# Editing a nanobody against an Hpt domain

The target is an Hpt domain-containing protein from the Cyanobacteriota/Melainabacteria group, possibly just one domain of it.

Target sequence: MGPSVVEESTIPALPDAPVNLKELEQALEIDGAHEIAAGFLEDVASIPEKLSRAVNSKDKEAIRSAAHLLKGCCLIIMAQDTAEKAARMERQAGSGELEHCEQLLPELLQSLQKTVKCLEAYIDES

The binder is a 114-residue nanobody.

Starting sequence: QVQLVESGGGLVQAGGSLRLSCAASGSIDILGNVGWYRQAPGKQRELVAAIFFSGGTAYADSVKGRFTLSRDNAKNTVYLQMNSLKPEDTAVYYCNVFSDGGYWGQGTQVTVSS

Computed backbone of the complex, before any changes:
Amino acid sequence: MGPSVVEESTIPALPDAPVNLKELEQALEIDGAHEIAAGFLEDVASIPEKLSRAVNSKDKEAIRSAAHLLKGCCLIIMAQDTAEKAARMERQAGSGELEHCEQLLPELLQSLQKTVKCLEAYIDES
Amino acid sequence: QVQLVESGGGLVQAGGSLRLSCAASGSIDILGNVGWYRQAPGKQRELVAAIFFSGGTAYADSVKGRFTLSRDNAKNTVYLQMNSLKPEDTAVYYCNVFSDGGYWGQGTQVTVSS
């Protein structure tokens, strides 16, 4: 029997959390934060497929449009890392830097997946 | 250029109603995500209500049941209907469509007197 409770209490919060849930609850309180998380999950469900298809077909406007929508969703729920990557892809598509969009796509989708799983876990806790 | 304009604020007694508008011109399309935020004196700007691009809405608990978002695509406008207003709702209200630069407009003042 070690002091395992002390170890847990001294573990710093991971600084790379995909969503600042404490801040989200501060802004909206618990029910509002759950509501916005559910709305986000519904809205972004089709984005990975849309982005992948747009990037694969080199469709500049489709990339820009999908990245723009994703950026807005992420800013609303305070998912800063995914929002930053979506904003970057929006700019790259707007300037025609499609090879950069191709390189960024895996990182963006991974960041989005972490955000989605964070919010799914959040909703399940209540 | 393209502008986003908040309007509809004013002075109202507690229990009253106001309807705020967020209208866009030019190439800005509010069919995407729109967030309404407010900032009271000495406080940080806070999210009040949001409408997502597929039509889902969410509200801060402090305004739920009293505030309602709607969108009029023909007028390129989002409305925030505010009913049963309280002095605590006094703030400058801003809409954000997340266009370039993270700009906040001038906002519209809502003052609720008791």
């Amino acid at each position: 029997m070690g002091p395992s409770v002390v170890e847990e209490s001294t573990i710093p919060a991971l600084p790379d959390a995909p969503v600042n849930l404490k801040e989200l609850e501060q802004a909206l309180e618990i029910d509002g934060a759950h509501e916005i998380a559910a709305g986000f999950l519904e809205d972004v469900a089709s984005i990975p497929e849309k982005l992948s298809r747009a990037v694969n077909s080199k469709d500049k406007e489709a990339i820009r449009s999908a990245a723009h929508l994703l950026k807005g969703c992420c800013l609303i729920i305070m998912a800063q890392d995914t929002a930053e990557k979506a904003a970057r892809m929006e700019r790259q598509a707007g300037s025609g830097e499609l090879e950069h969009c191709e390189q960024l796509l895996p990182e963006l989708l991974q960041s989005l997946q972490k955000t989605v799983k964070c919010l799914e876990a959040y909703i399940d806790e209540s | 250029q393209v502008q986003l304009v908040e309007s509809g604020g004013g002075l109202v007694q507690a229990g009253g109603s106001l309807r705020l508008s967020c209208a866009a011109s030019g190439s800005i399309d509010i069919l995407g995500n729109v967030g309404w935020y407010r900032q009271a004196p000495g406080k940080q700007r806070e999210l009040v209500a949001a409408i997502f691009f597929s039509g889902g809405t969410a509200y801060a608990d402090s305004v739920k049941g009293r505030f309602t978002l709607s969108r009029d695509n023909a007028k390129n406008t989002v409305y925030l209907q505010m009913n049963s207003l309280k002095p605590e709702d006094t703030a400058v209200y801003y809409c954000n469509v997340f266009s370039d630069g993270g700009y906040w407009g001038q906002g519209t003042q809502v003052t609720v007197s008791s």

The target's site is mostly helical. It includes nonpolar Leu28, Ile36, Phe40, Leu75 and Ile76, small Gly39, Gly72 and Cys73, acidic Glu35, Glu42 and Asp43, and His68 and Lys71.

All structures and binding effects here are computed, not measured. Residues are numbered sequentially along each chain, without an antibody numbering scheme. Each step edits the running best binder, initially the starting design.

## 1. Positions 52, 54 and 59

What happens in CDR2 with threonine in place of Phe52, lysine in place of Ser54 and proline in place of Tyr59?

Prediction: Binding is weaker. Phe52 touches the target's Ile36, Gly39, Phe40, Asp43, Cys73 and Ile76, while threonine reaches only the first two. Lys54 gains a hydrogen bond to the target's Glu42 backbone but gives up one to Asp43, and Pro59 loses the backbone bond to Glu35. The pose shifts, and lost nonpolar packing may contribute to the decline.

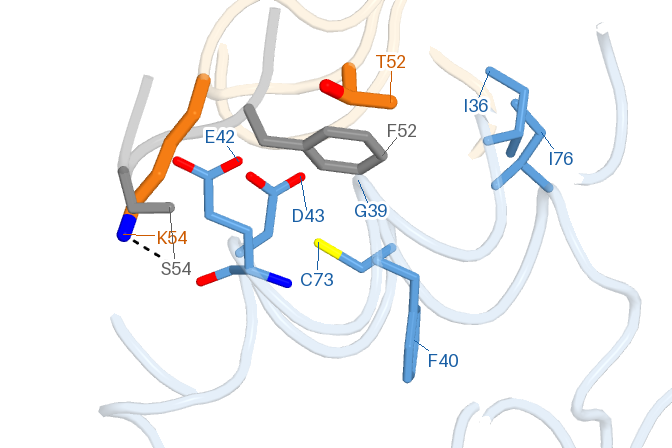
Threonine in place of Phe52 and lysine in place of Ser54 near Ile36, Glu42 and Asp43, with old side chains gray, new ones orange and target residues blue. Only one of the repeated predictions is pictured each time, with dashes for its possible hydrogen bonds; the text counts only contacts that most of the models share.

## 2. Position 98

How does CDR3 fare with threonine in place of Phe98?

Prediction: The variant comes out far behind. Phe98 rests against the target's Gly72, Leu75 and Ile76, with a backbone hydrogen bond to Lys71. The variant has no reliable pose, but threonine is probably too short to cover that patch.

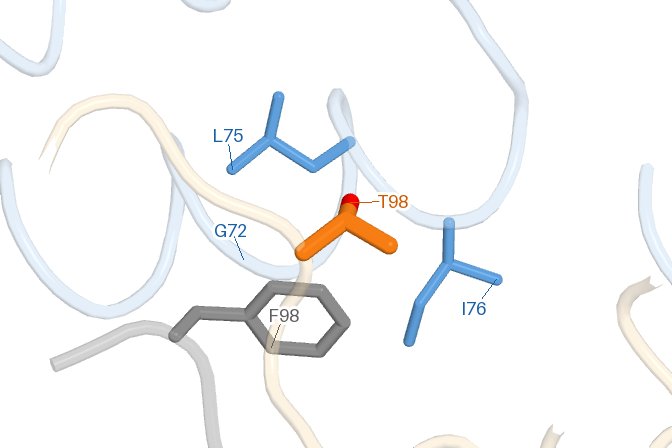
Threonine in place of Phe98, overlaid on the earlier pose beside target Gly72, Leu75 and Ile76.

## 3. Position 98

What about methionine in place of Phe98?

Prediction: Binding is much weaker, with no dependable pose. Methionine is nonpolar but flexible, which suggests that the flat ring's fit over the target's Gly72 matters as well as its greasiness.

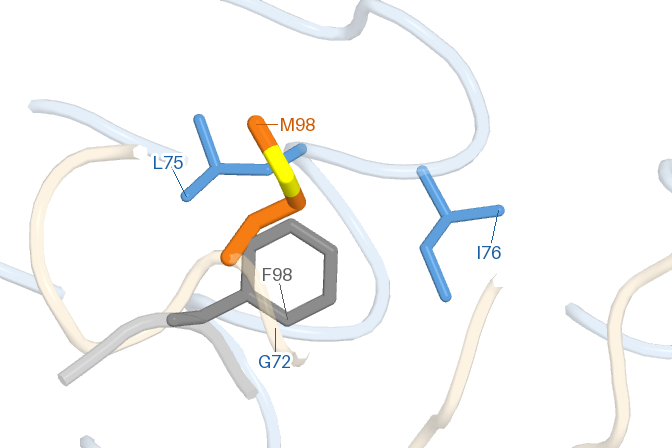
Methionine in place of Phe98, with target Gly72, Leu75 and Ile76.

## 4. Positions 53 and 98

What follows from arginine in place of Phe53 and isoleucine in place of Phe98?

Prediction: This is a far poorer binder, and its placement is uncertain. In the running best, CDR2's Phe53 lies against the target's Asp43, Leu69 and Cys73. Arginine might suit the acid but not its nonpolar neighbors. Removing the ring at 98 could also explain the loss.

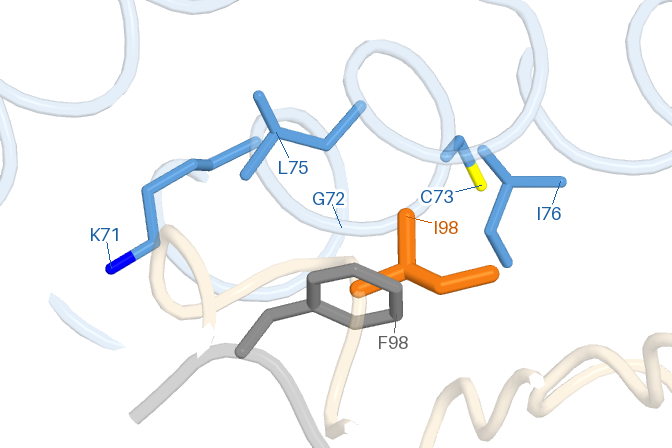
Isoleucine in place of Phe98, overlaid on the earlier pose near target Gly72, Leu75 and Ile76.

## 5. Position 56

What does asparagine in place of Gly56 do in CDR2?

Prediction: The design binds more tightly and becomes the running best. Glycine has no lasting target contact, whereas asparagine hydrogen-bonds to the target's Glu42 and Asp43. Its amide can donate to acidic groups, a likely reason for the gain. The binder's Asp61 also picks up a bond to the target's Asp31 backbone.

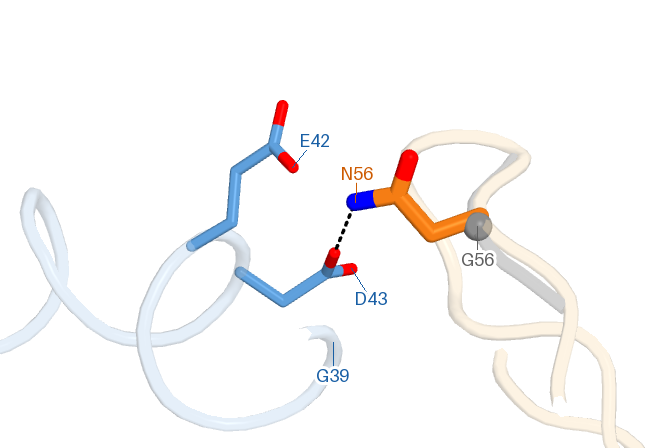
Asparagine in place of Gly56, with target Gly39, Glu42 and Asp43.

## 6. Positions 97 and 100

How does CDR3 respond to glutamine in place of Val97 and lysine in place of Asp100?

Prediction: It falls far behind. Val97 only grazes the target's His68, while Asp100 forms a salt bridge with the target's Lys71 and sits near Glu90. Lysine could suit Glu90 but repel Lys71. With two edits and no trustworthy pose, the cause stays open.

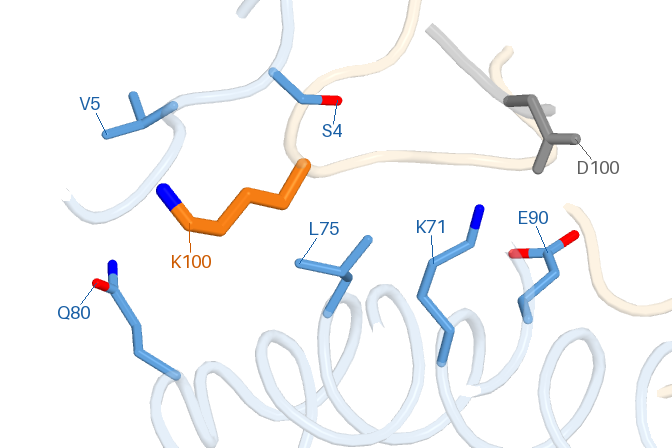
Lysine in place of Asp100, overlaid on the earlier pose near target Lys71 and Glu90.

## 7. Positions 52 and 98

What comes of methionine in place of Phe52 and proline in place of Phe98?

Prediction: Binding weakens greatly, and no clear pose emerges. Both rings that meet the target's Ile76 are gone. Changing 98 alone is already costly, so this says little about methionine at 52.

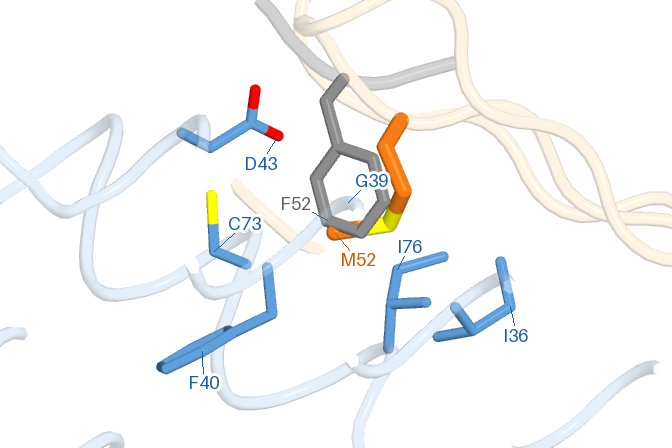
Methionine in place of Phe52, with target Ile36, Phe40 and Ile76.

## 8. Positions 53 and 59

What happens with lysine in place of both Phe53 and Tyr59?

Prediction: The variant binds much more weakly and cannot be placed reliably. Both original residues hydrogen-bond through their backbones, to the target's Asp43 and Glu35 respectively. Positive charge near these acids is apparently not enough, perhaps because Phe53's nonpolar packing is sacrificed.

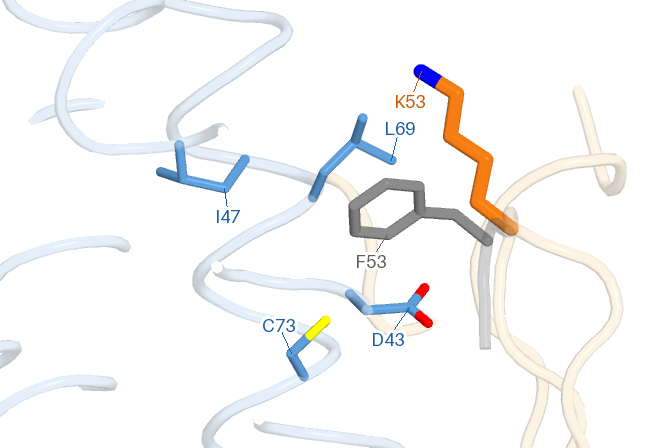
Lysine in place of Phe53, overlaid on the earlier pose near target Asp43, Leu69 and Cys73.

## 9. Positions 53 and 98

Where do valine in place of Phe53 and proline in place of Phe98 leave the design?

Prediction: It ends up far behind, without a convincing pose. Both replacements are nonpolar but small, and probably cover less of the target around Leu69 and Leu75. Proline may also distort CDR3.

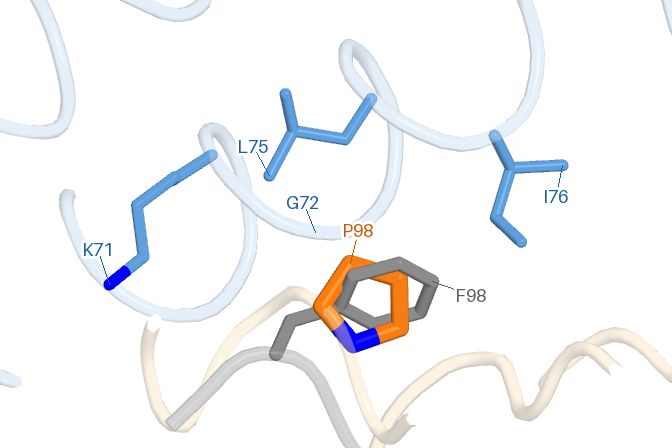
Proline in place of Phe98, with target Lys71, Gly72, Leu75 and Ile76.

## 10. Position 98

How does asparagine in place of Phe98 compare?

Prediction: It is a poorer binder. Asparagine keeps the contact with the target's Gly72 and the backbone bond to Lys71, and adds hydrogen bonds to His68. It no longer packs against Leu75 or Ile76. The new bonds may soften the loss without making up for it.

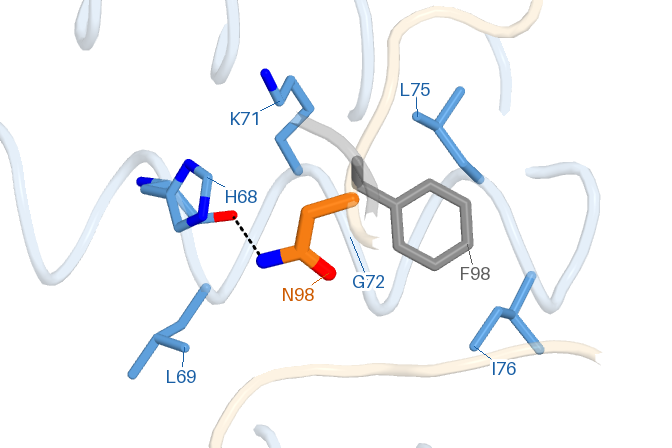
Asparagine in place of Phe98, with target His68, Gly72, Leu75 and Ile76.

## 11. Positions 50, 52 and 98

What results from isoleucine in place of both Ala50 and Phe52, with alanine in place of Phe98?

Prediction: Binding is far weaker. In a shifted pose, CDR2's Ile50 keeps the target's Ile76 and adds Leu28. However, Ile52 loses Phe40, Asp43 and Cys73, and Ala98 retains only Leu75. Extra bulk at 50 apparently cannot offset the thinner packing elsewhere.

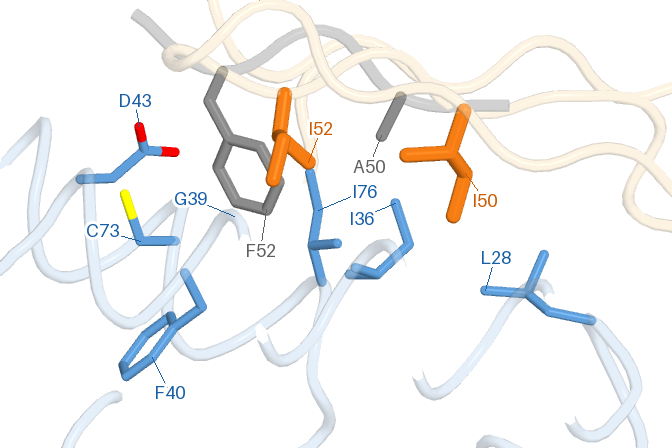
Isoleucine in place of Ala50 and Phe52, with target Leu28, Ile36, Phe40 and Ile76.

## 12. Positions 53, 58 and 99

What about aspartate in place of Phe53, leucine in place of Ala58 and glycine in place of Ser99?

Prediction: The design trails by a wide margin, its pose unresolved. Aspartate could repel the target's Asp43, and leucine could crowd Glu35 and Ile36, where Ala58 rests. Ser99 only brushes the target's Lys71, though glycine might loosen CDR3. These effects cannot be separated.

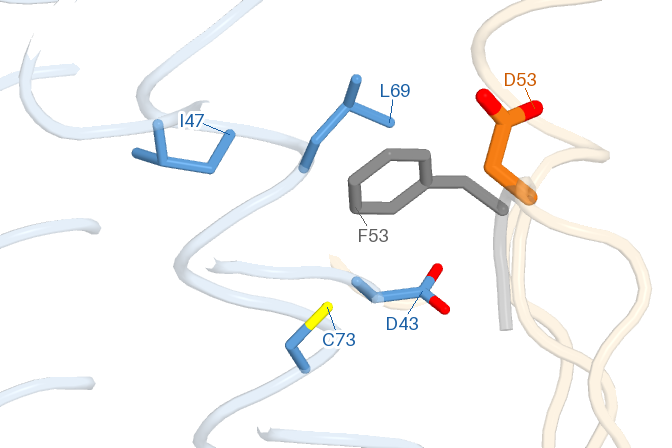
Aspartate in place of Phe53, overlaid on the earlier pose near target Asp43, Leu69 and Cys73.

## 13. Positions 52, 54 and 102

What follows from tryptophan in place of Phe52, leucine in place of Ser54 and aspartate in place of Gly102?

Prediction: This variant binds far more weakly, with no settled pose. Tryptophan may be too large between the target's Ile36 and Ile76, and leucine's side chain cannot hydrogen-bond to Asp43. Gly102, in CDR3, has no persistent contact to lose.

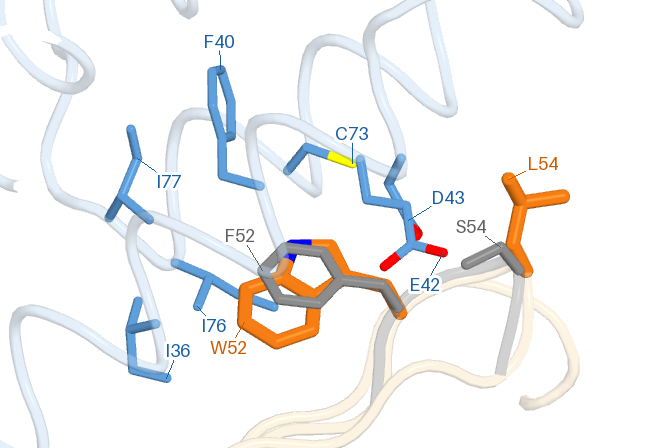
Tryptophan in place of Phe52 and leucine in place of Ser54, with target Ile36, Asp43 and Ile76.

## 14. Positions 54 and 58

How does CDR2 fare with asparagine in place of Ser54 and glycine in place of Ala58?

Prediction: The pair comes out ahead, and both edits join the running best. Asn54 keeps the backbone bond to the target's Asp43 but trades serine's side-chain bond for packing. Gly58 scarcely meets the target's Glu35 and Ile36, and the binder's Asn33 loses touch with Ile76. These contacts do not explain the gain.

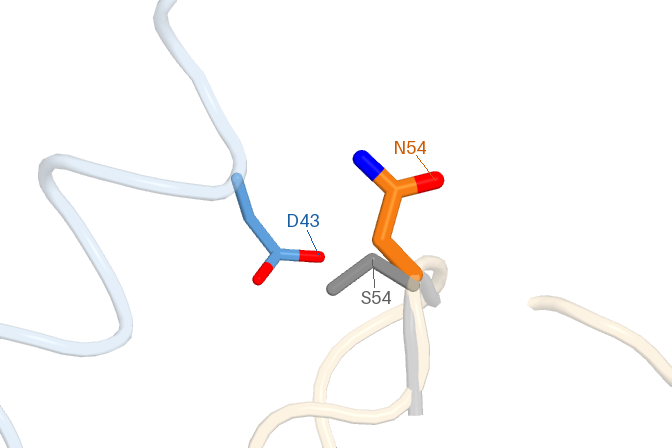
Asparagine in place of Ser54, with target Asp43.

## 15. Positions 58 and 59

What happens with leucine in place of Gly58 and asparagine in place of Tyr59?

Prediction: Binding is much weaker, and the pose is in doubt. Leucine may crowd the target's Glu35 and Ile36, disturbing the backbone bond from binder position 59 to Glu35. That would fit step 12, though neither step isolates leucine.

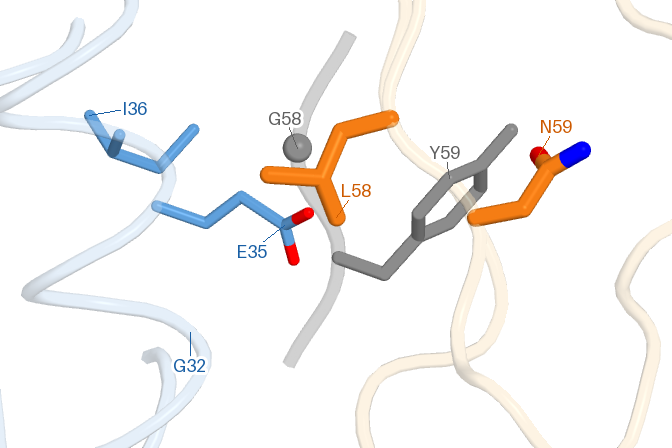
Leucine in place of Gly58 and asparagine in place of Tyr59, with target Gly32, Glu35 and Ile36.

## 16. Positions 33, 52 and 100

What comes of proline in place of Asn33, methionine in place of Phe52 and histidine in place of Asp100?

Prediction: Binding is stronger, and all three edits enter the running best. CDR1's Pro33 gives up a hydrogen bond to the target's Leu69 backbone, but adds Ile76 to its packing against Gly72 and Cys73. Met52 keeps the target's Ile36, Gly39, Phe40 and Ile76 while releasing Asp43 and Cys73. Position 100 moves from grazing the target's Lys71 to grazing His68.

The pose shifts, bringing the binder's Leu47 to Ala27 and its Asn54 to Glu42, while its Ala50 and Phe53 lose packing. The nonpolar patch may be better fitted, but no single edit can take credit.

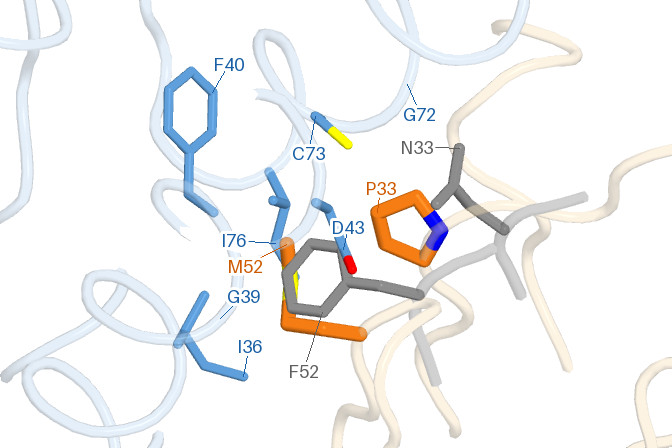
Proline in place of Asn33 and methionine in place of Phe52, with target Ile36, Phe40, Gly72, Cys73 and Ile76.

## 17. Positions 32, 52 and 53

How do serine in place of Gly32, isoleucine in place of Met52 and tyrosine in place of Phe53 compare?

Prediction: They make a much poorer binder with no credible pose. Branched isoleucine may miss the target's Phe40, as in step 11. Serine adds bulk where CDR1 skims the target's Leu69, and tyrosine adds a hydroxyl to the residue whose backbone bonds to Asp43. Any of these could contribute.

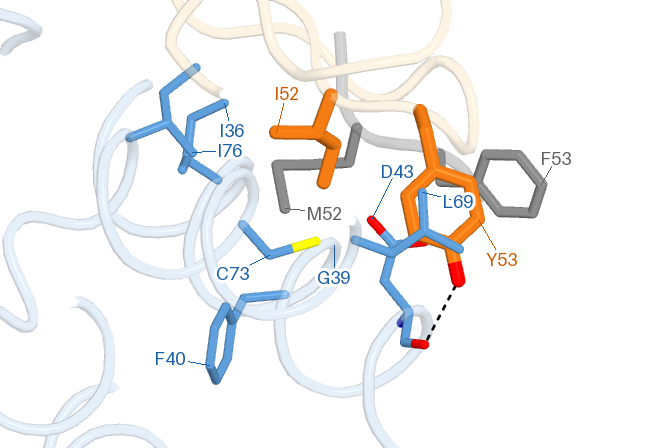
Isoleucine in place of Met52 and tyrosine in place of Phe53, with target Phe40, Asp43 and Leu69.

## 18. Position 98

What does methionine in place of Phe98 do in this background?

Prediction: The variant comes out behind, though less sharply than in step 3. Phenylalanine covers the target's Gly72, Leu75 and Ile76, whereas methionine makes only glancing contact with Leu75. The ring again seems the better fit.

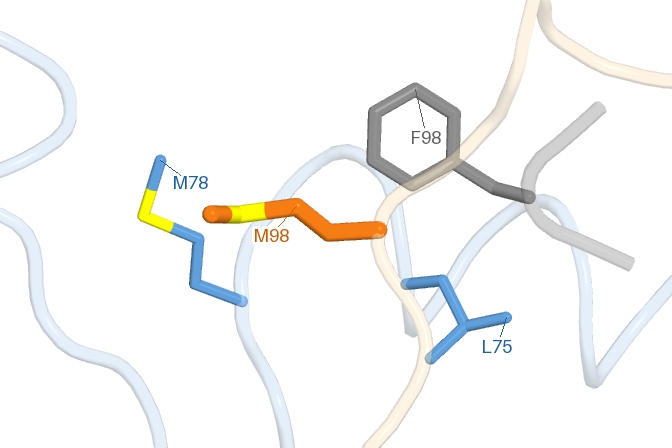
Methionine in place of Phe98 near target Leu75 and Met78, with the old binder overlaid on the new pose.

## The resulting design

The best design overall comes from step 16 and carries Pro33, Met52, Asn54, Asn56, Gly58 and His100. It is predicted to bind far more tightly than the start, with a confidently modelled interface.

Final sequence: QVQLVESGGGLVQAGGSLRLSCAASGSIDILGPVGWYRQAPGKQRELVAAIMFNGNTGYADSVKGRFTLSRDNAKNTVYLQMNSLKPEDTAVYYCNVFSHGGYWGQGTQVTVSS

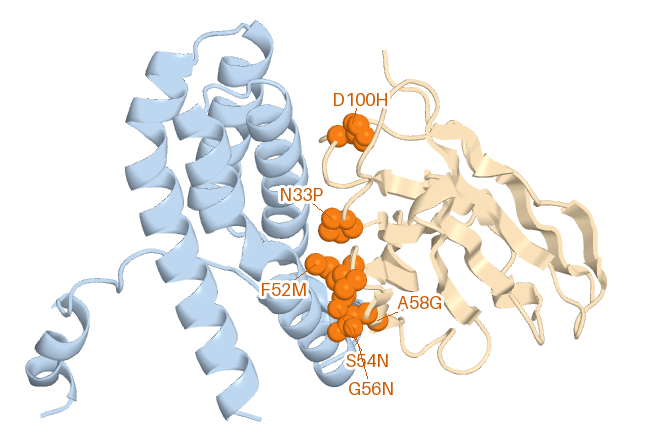
The whole final complex, with the target pale blue, the binder pale orange and side chains that differ from the start as orange spheres.

## What this target wants

The predictions favor nonpolar cover around the target's Ile76. Binder Phe98 supplies a flat ring over Gly72 and Leu75, and every variant replacing it falls behind. Position 52 appears to need a nonpolar side chain that reaches Phe40, such as phenylalanine or methionine, with compact Pro33 packing nearby.

Along the target's acidic edge, the predictions favor neutral hydrogen-bond donors. In the final model, binder Asn54 bonds to Glu42 and Asp43, and Asn56 now bonds to Glu35. Binder Phe53 and Ser99 add backbone bonds to Asp43 and Lys71. From the framework, Leu47 packs against the target's Ala27 and Leu28, and Lys64 pairs with its Asp31.

Above all, the predictions argue against replacing Phe98. More tentatively, since these edits never appear alone, they disfavor replacing Phe53 or Tyr59, branched or oversized side chains at 52, bulk at 58, and lysine at 100.